The target was a DUF2703 domain-containing protein.

Target sequence: MKVRFFYSEDCPSHDEALERLRKVMGEEGIRDEIEVVRVDSSEDAEKLKFIGSPTLLINGRDIDPPTNPYYALTCRAYRLEDGRISPLPSETMIRKAIRKAAAEGS

Starting nanobody, numbered sequentially along the chain: QVQLVESGGGLVQAGGSLRLSCAASGITSSKFGAAWYRQDPGKQRALVARIFSDGSTYYDDSVKGRFTISRDNAKNTVHLQMNSLKPEDTAVYYCNAAFSGDDDYYWGQGTQVTVSS

Predicted starting complex, target first:
């Protein structure tokens, strides 16, 4: 399973998001390494198709895919399963994406 | 609608064996990943073993060498062979599966495994 984590230094939640990703990966039996990528400029955001910090890709798929992606050096807001808005994806969002990826390949 | 039905649980003496089965129905794809979880009273379900759609597997360290997960794609079934059972293996075991092209994942009803000393 290929796991990539993109972040911007300007967005304060990325450390907690990364730790949450590591925790859920361990709970779901995923021992693959996380490729952590810092996005430093708007030019890099365009090249990497970065839609905001943090971004989590599992096998190339965003855990919360955008309908109309806009590539920019910006901070993301996640709509959680209970309707709250968070700068972090929930454990439930991460776990659902991991389980879906397990159905489609390792 | 997708349904998972577990079977094969029961009471067994320590050192014995059980084979759990999970049969899927109502599916549109035979490409799937599956897992067995256990649940202890008052706790969240914990992963025991996983089989990915490509056939690769994962085992919790507490069951390595004793449990084997396997899959029959033609019958859309998943099995957990549980050997050298210990009293600490006593729990409700749940099958979990996700199917290619389906955005959801599914749980079975659970099956009780009880290992007596």
């Amino acid at each position: 399973m290929k796991v990539r984590f993109f972040y911007s230094e300007d967005c304060p939640s990325h450390d907690e998001a990364l730790e949450r990703l590591r925790k859920v990966m361990g709970e779901e039996g995923i021992r693959d390494e996380i490729e952590v990528v810092r996005v430093d400029s708007s030019e890099d955001a365009e090249k990497l198709k970065f839609i905001g910090s943090p971004t989590l890709l599992i096998n190339g798929r965003d855990i919360d895919p955008p309908t109309n992606p806009y590539y920019a050096l910006t901070c993301r807001a996640y709509r959680l399963e209970d309707g709250r808005i968070s700068p972090l994806p929930s454990e439930t969002m991460i776990r659902k994406a991991i389980r879906k990826a397990a159905a489609e390949g390792s | 609608q997708v349904q998972l039905v577990e079977s094969g649980g029961g009471l067994v003496q320590a050192g014995g064996s059980l084979r759990l089965s999970c049969a899927a129905s109502g599916i549109t794809s035979s490409k799937f990943g599956a897992a067995w979880y256990r649940q202890d009273p008052g706790k969240q379900r914990a992963l025991v073993a996983r089989i990915f759609s490509d056939g690769s597997t994962y085992y919790d360290d507490s069951v390595k060498g004793r449990f084997t997960i396997s899959r029959d794609n033609a019958k859309n079934t998943v099995h957990l062979q549980m050997n050298s059972l210990k009293p600490e293996d006593t729990a409700v075991y749940y099958c979990n599966a996700a199917f290619s092209g389906d955005d959801d994942y599914y749980w079975g009803q659970g099956t009780q495994v009880t290992v007596s000393s």

All structures and binding outcomes described here were predicted by computer, and none was measured.

## Trial 1: Arg50Gln and Tyr105Asn

The binder's Arg50, in CDR2, formed a salt bridge with target Glu28 and hydrogen-bonded to its backbone, while Tyr105, in CDR3, lay against target Lys96 and Arg99. Replacing both was predicted to diminish binding greatly, and the starting design remained the incumbent. The variant could not be placed reliably. Losing the charge pair, the aromatic packing or both may have been responsible.

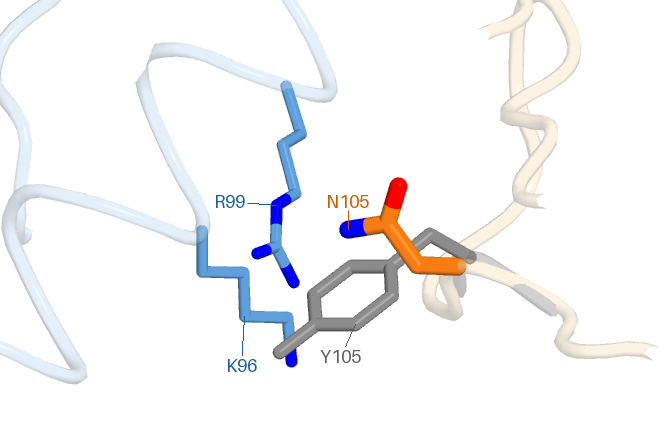
Tyr105Asn is overlaid on the incumbent's pose, with the old side chain gray, the new one orange and target Lys96 and Arg99 blue. These views use one predicted model apiece and draw its polar contacts as dashes; only those that persist from model to model count as bonds in the text.

## Trial 2: Phe32Asn and Arg50Glu

This trial reversed the charge of Arg50, the partner of target Glu28, and replaced CDR1's Phe32, which grazed target Ala103. The variant ranked far lower, with no dependable binding geometry. A glutamate facing Glu28 would probably be repelled, although the loss of Phe32 could also have contributed.

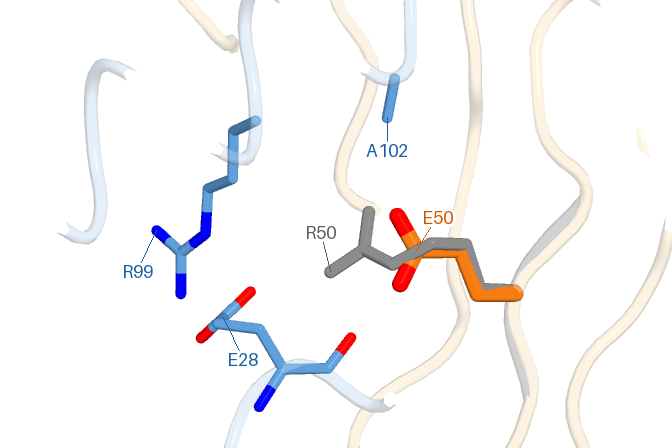
Arg50Glu is overlaid on the incumbent's pose beside target Glu28, Arg99 and Ala102.

## Trial 3: Tyr58Arg

Tyr58, in CDR2, rested on the target's loop residues Gly29 and Arg31. Predicted binding was stronger with arginine, and this variant became the incumbent. Arg58 formed a salt bridge with target Asp32, and new hydrogen bonds joined binder Asp54, Ser100 and Asp103 to target Gly105, Glu104 and Lys96, respectively. The benefit may have come from the long cationic side chain reaching an acidic partner, from the wider adjustment of the interface, or from both.

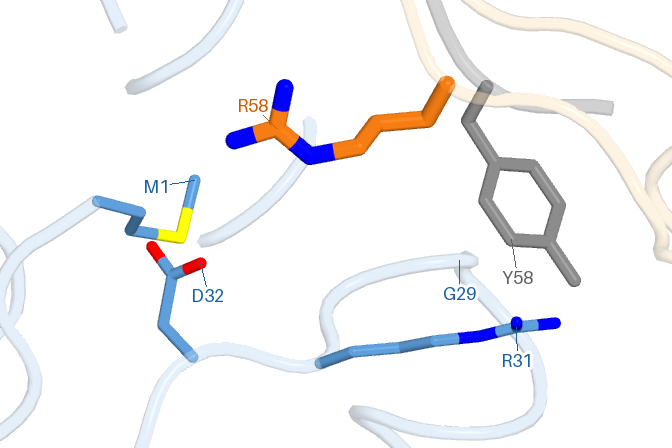
Tyr58Arg is shown with target Met1, Gly29, Arg31 and Asp32.

## Trial 4: Gly33Tyr and Asn96Gln

Gly33, in CDR1, lightly contacted target Ala102 and Ala103, and Asn96, in CDR3, just reached target Arg99. With both enlarged, predicted binding was much weaker. No trustworthy complex emerged, plausibly because there was little room for added bulk against the target helix.

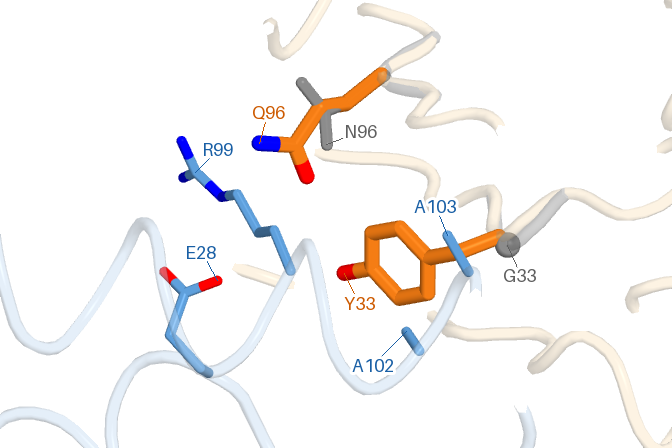
Gly33Tyr and Asn96Gln are overlaid on the incumbent's pose near target Glu28, Arg99, Ala102 and Ala103.

## Trial 5: Ser53Leu and Asp54Met

In CDR2, Ser53 hydrogen-bonded to the target backbone at Ala102, Ala103 and Gly105, and Asp54 shared a main-chain hydrogen bond with that same glycine. The hydrophobic pair ranked far below the incumbent, and its position on the target was uncertain. Leucine has no hydroxyl, so it probably could not replace serine's bonds at the helix end, though the methionine's effect was not separated.

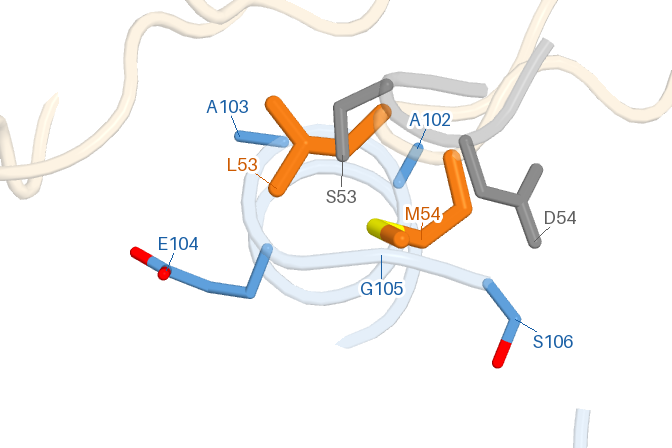
Ser53Leu and Asp54Met are overlaid on the incumbent's pose along target Ala102 to Ser106.

## Trial 6: Asp54Asn and Tyr105Leu

The binder's Asp54 contacted target Gly105, while its Tyr105 lay across target Lys96 and Arg99, hydrogen-bonding to the latter. Together the changes were predicted to boost binding, and both were carried forward.

Asn54 kept the aspartate's contacts, and Leu105 packed against target Lys96, Arg99 and now Lys100. The binder's framework gained packing too, with Tyr37 against target Glu28 and Arg99, and Trp107 against that same arginine. Binder Lys31 and Asp103 lost hydrogen bonds, and Arg58 lost its salt bridge. Leucine may have fitted the aliphatic stems of the target's basic side chains better, but neither change could be credited alone.

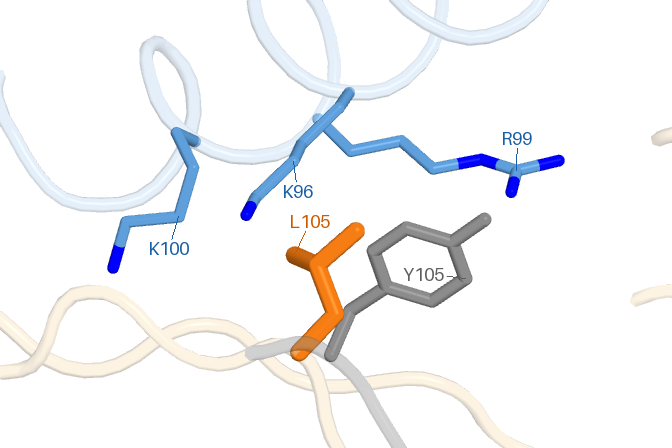
Tyr105Leu is shown with target Lys96, Arg99 and Lys100.

## Trial 7: Phe52Trp and Ser53Val

CDR2's Phe52 nestled against target Ile30, Ala102 and Ser106, next to the hydrogen bonds made by binder Ser53. The double change sharply weakened predicted binding and left no credible pose. The larger indole may have crowded its site, and valine offered a branched, nonpolar group in place of a hydroxyl.

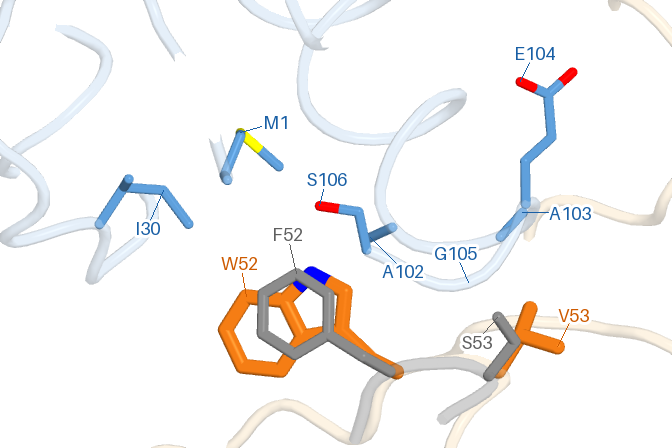
Phe52Trp and Ser53Val are shown with target Met1, Ile30 and Ala102 to Ser106.

## Trial 8: Gly33Arg and Ser53Ile

Both of these small binder residues faced target Ala102 and Ala103, Gly33 loosely and Ser53 through hydrogen bonds. The variant ranked much lower, and its contacts could not be assigned with confidence. As with earlier enlargements at these positions, obstruction of the helix end was a reasonable explanation.

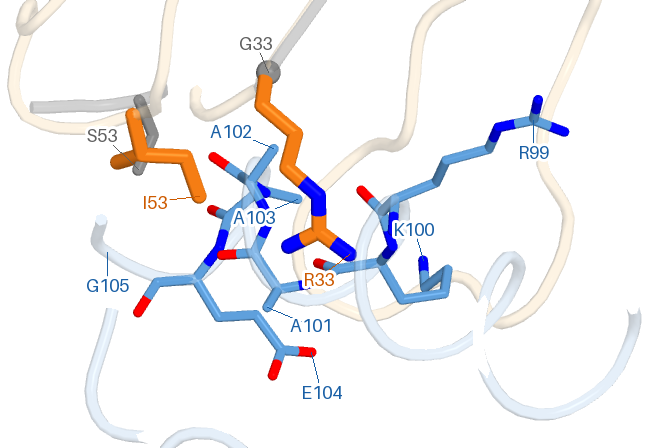
Gly33Arg and Ser53Ile are overlaid on the incumbent's pose along target Arg99 to Gly105.

## Trial 9: Arg58Lys

In the incumbent, Arg58 only brushed target Gly29. Exchanging it for lysine was predicted to diminish binding severely, and no reliable pose was found. Positive charge alone was evidently insufficient. Arginine's reach or its broad guanidinium group may have mattered, but its sparse contacts did not explain so large an effect.

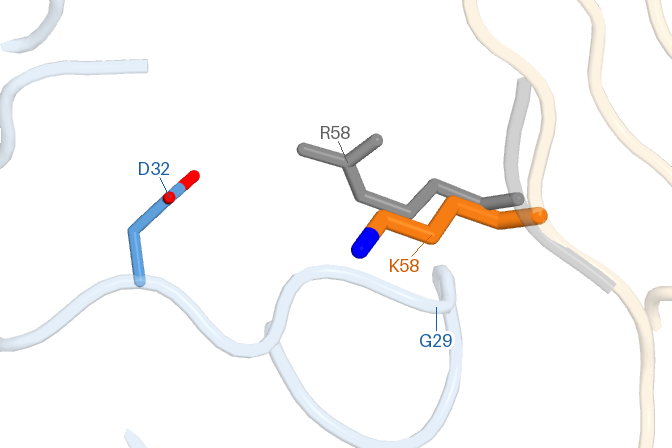
Arg58Lys is shown with target Gly29 and Asp32.

## Trial 10: Asn54Gly and Asp102Ser

The binder's Asn54 packed against target Gly105 and bonded to its backbone, while CDR3's Asp102 used its own backbone to bond to target Lys100. Predicted binding was far weaker after the changes. Ser102 preserved its bond, but Gly54 retained only a glancing contact with target Ser106, and binder Lys31 no longer packed against target Glu104. This pointed tentatively to position 54, where glycine could have loosened the loop.

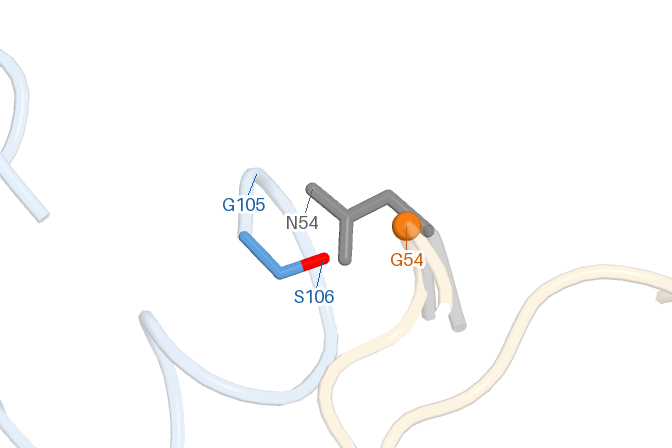
Asn54Gly is shown with target Gly105 and Ser106.

## Trial 11: Ser53Asp

Here the binder's Ser53, bonded to the backbone of target Ala102, Ala103 and Gly105, was changed alone. The aspartate variant ranked far lower. It kept the main-chain bond to Ala102 and the packing against Ala103 but lost serine's other hydrogen bonds, and binder Lys31 lost its packing against target Glu104. Carbonyls exposed at a helix end need a donor, which a hydroxyl supplies and a carboxylate cannot. This reading also fitted the leucine, valine and isoleucine variants.

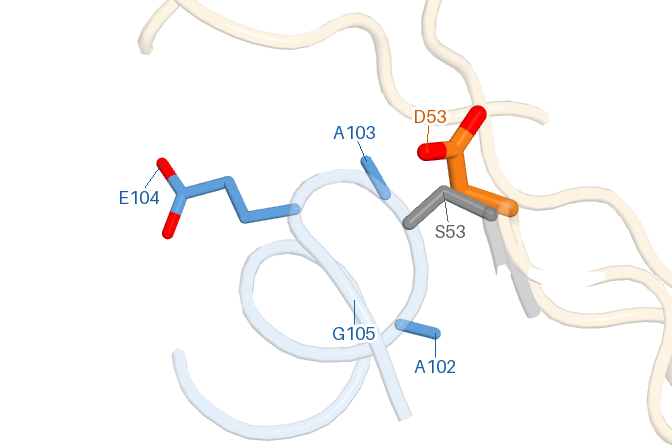
Ser53Asp is shown with target Ala102 to Gly105.

## Trial 12: Asp104Phe

Asp104, in CDR3, made marginal contact with target Lys100. Phenylalanine was predicted to diminish binding greatly, and the complex was poorly defined. The contacts offered little explanation, although a negative charge may have complemented this basic stretch of helix.

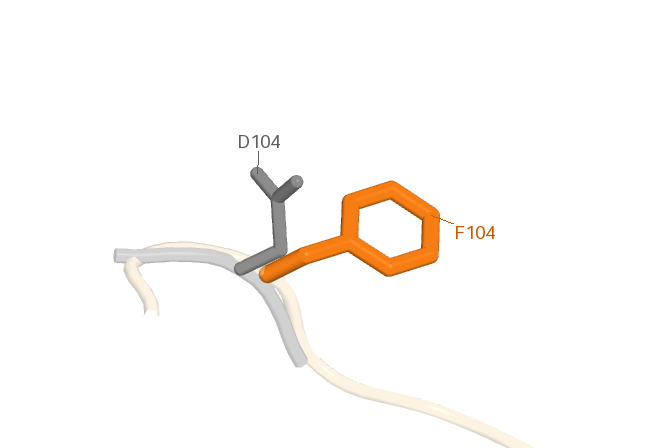
Asp104Phe is shown, with no target residue near enough to be drawn.

## Trial 13: Asn96Thr and Ala98Tyr

In CDR3, Asn96 skimmed target Arg99, and Ala98 sat against target Lys100. Changing both made predicted binding much weaker, without a convincing placement of the binder. A tyrosine ring may not have fitted where a methyl group had sufficed, though threonine could have shared the blame.

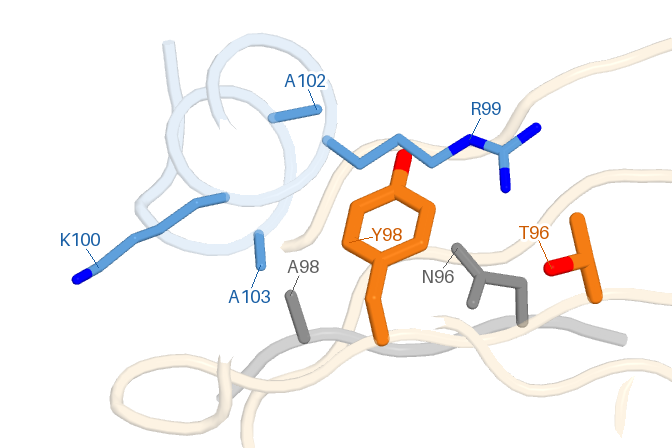
Asn96Thr and Ala98Tyr are shown with target Arg99, Lys100, Ala102 and Ala103.

## Trial 14: Tyr59Phe and Phe99Ile

CDR2's Tyr59 lightly touched target Arg31, and the backbone of CDR3's Phe99 hydrogen-bonded to target Lys100. This variant ranked higher and became the incumbent. Phe59 kept the light contact, whereas Ile99 lost the bond and merely grazed target Ala103. Binder Phe52 shifted from target Ile30 to Met1, and binder Lys31 lost its packing against target Glu104. The binder's Arg50 also no longer lay close to target Arg99. Reduced repulsion between those arginines may have helped, but the changed residues' own contacts did not explain the gain.

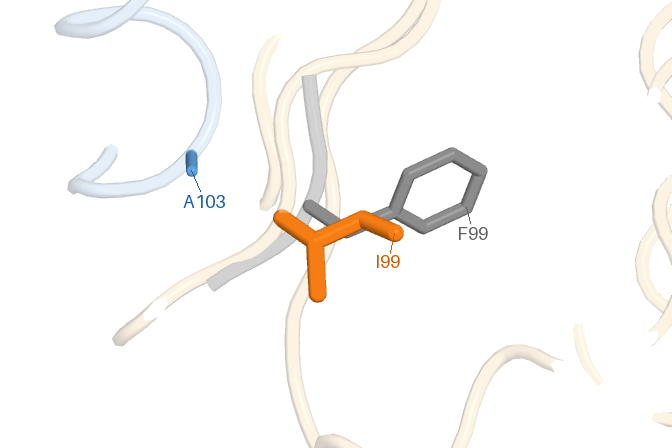
Phe99Ile is shown with target Ala103.

## Trial 15: Arg58Tyr

The binder's Arg58 now had faint contacts with target Gly29, Asp32 and Ser106. Restoring the original tyrosine was predicted to diminish binding substantially. Tyr58 again lay on target Gly29 and Arg31, binder Phe52 returned from target Met1 and Gly105 to Ile30, and binder Arg50 gained packing against target Ala102. Binder Ser53, however, lost its main-chain bond to that alanine, suggesting that accommodating the ring disturbed the rest of CDR2.

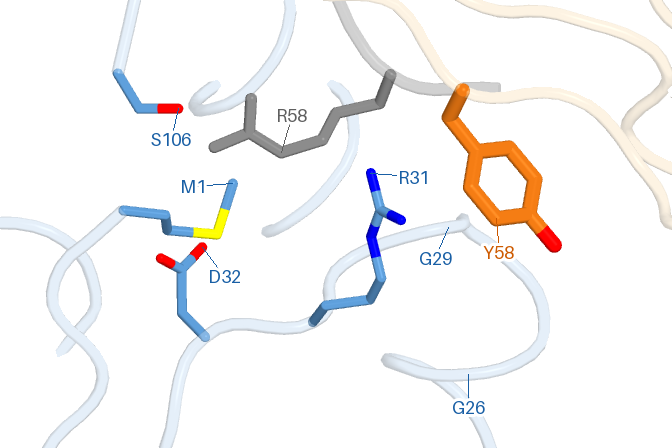
Arg58Tyr is shown with target residues including Gly29, Arg31, Asp32 and Ser106.

## Trial 16: Asn54Thr and Arg58Leu

The binder's Asn54 rested on target Gly105 and hydrogen-bonded to Ser106, while its Arg58 remained at the edge of target Gly29, Asp32 and Ser106. The variant ranked far below the incumbent. Thr54 scarcely reached Gly105, and Leu58 packed against Gly29. Binder Arg50 lost its bond to the backbone of target Glu28, and binder Phe52 its packing against target Met1. The missing polar contacts probably contributed, but either change could have been responsible.

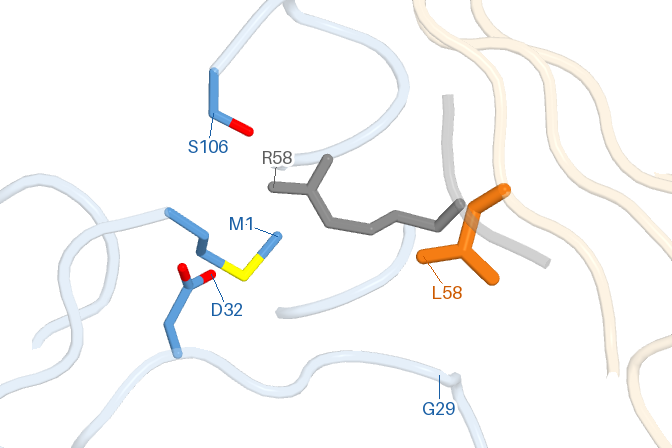
Arg58Leu is shown with target Met1, Gly29, Asp32 and Ser106.

## The final design and the target's preferences

The best design was that of trial 14, carrying Asp54Asn, Tyr58Arg, Tyr59Phe, Phe99Ile and Tyr105Leu. It ranked far higher than the starting nanobody, and its interface was predicted with moderate confidence.

Final sequence: QVQLVESGGGLVQAGGSLRLSCAASGITSSKFGAAWYRQDPGKQRALVARIFSNGSTRFDDSVKGRFTISRDNAKNTVHLQMNSLKPEDTAVYYCNAAISGDDDLYWGQGTQVTVSS

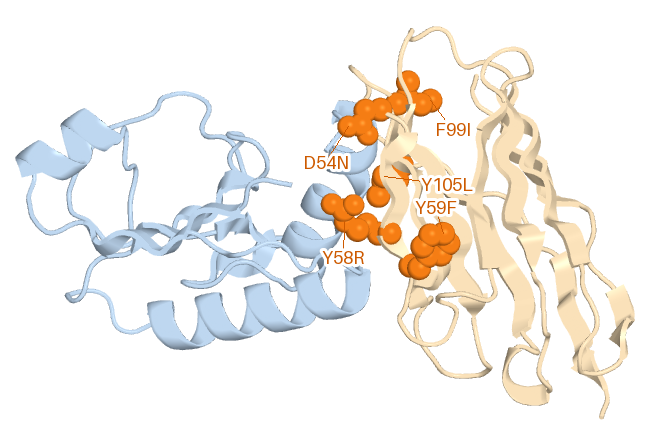
The final complex is shown with the target pale blue, the binder pale orange and the side chains that differ from the start as orange spheres.

The predictions favored a binder whose CDR2 met target Glu28 with arginine at position 50 and the target's helix end with a small hydrogen-bond donor, serine, at 53. Phenylalanine at 52 and asparagine at 54 contacted the target's tail, although neither was tested alone. At 58, arginine was preferred to tyrosine and lysine despite its slight final contacts. The target's Lys96, Arg99 and Lys100 were covered by the binder's nonpolar Leu105, Ala98 and Trp107. In the unvaried framework, Tyr37 bonded to target Glu28 and Arg99, Leu47 packed against that glutamate, and Asp61 paired with target Arg31.

The predictions disfavored aspartate at binder position 53 and phenylalanine in place of Asp104. On the less direct evidence of paired changes, they also disfavored neutralizing or reversing the charge at 50, adding bulk at 33, 52, 53 or 98, and placing glycine, threonine or methionine at 54.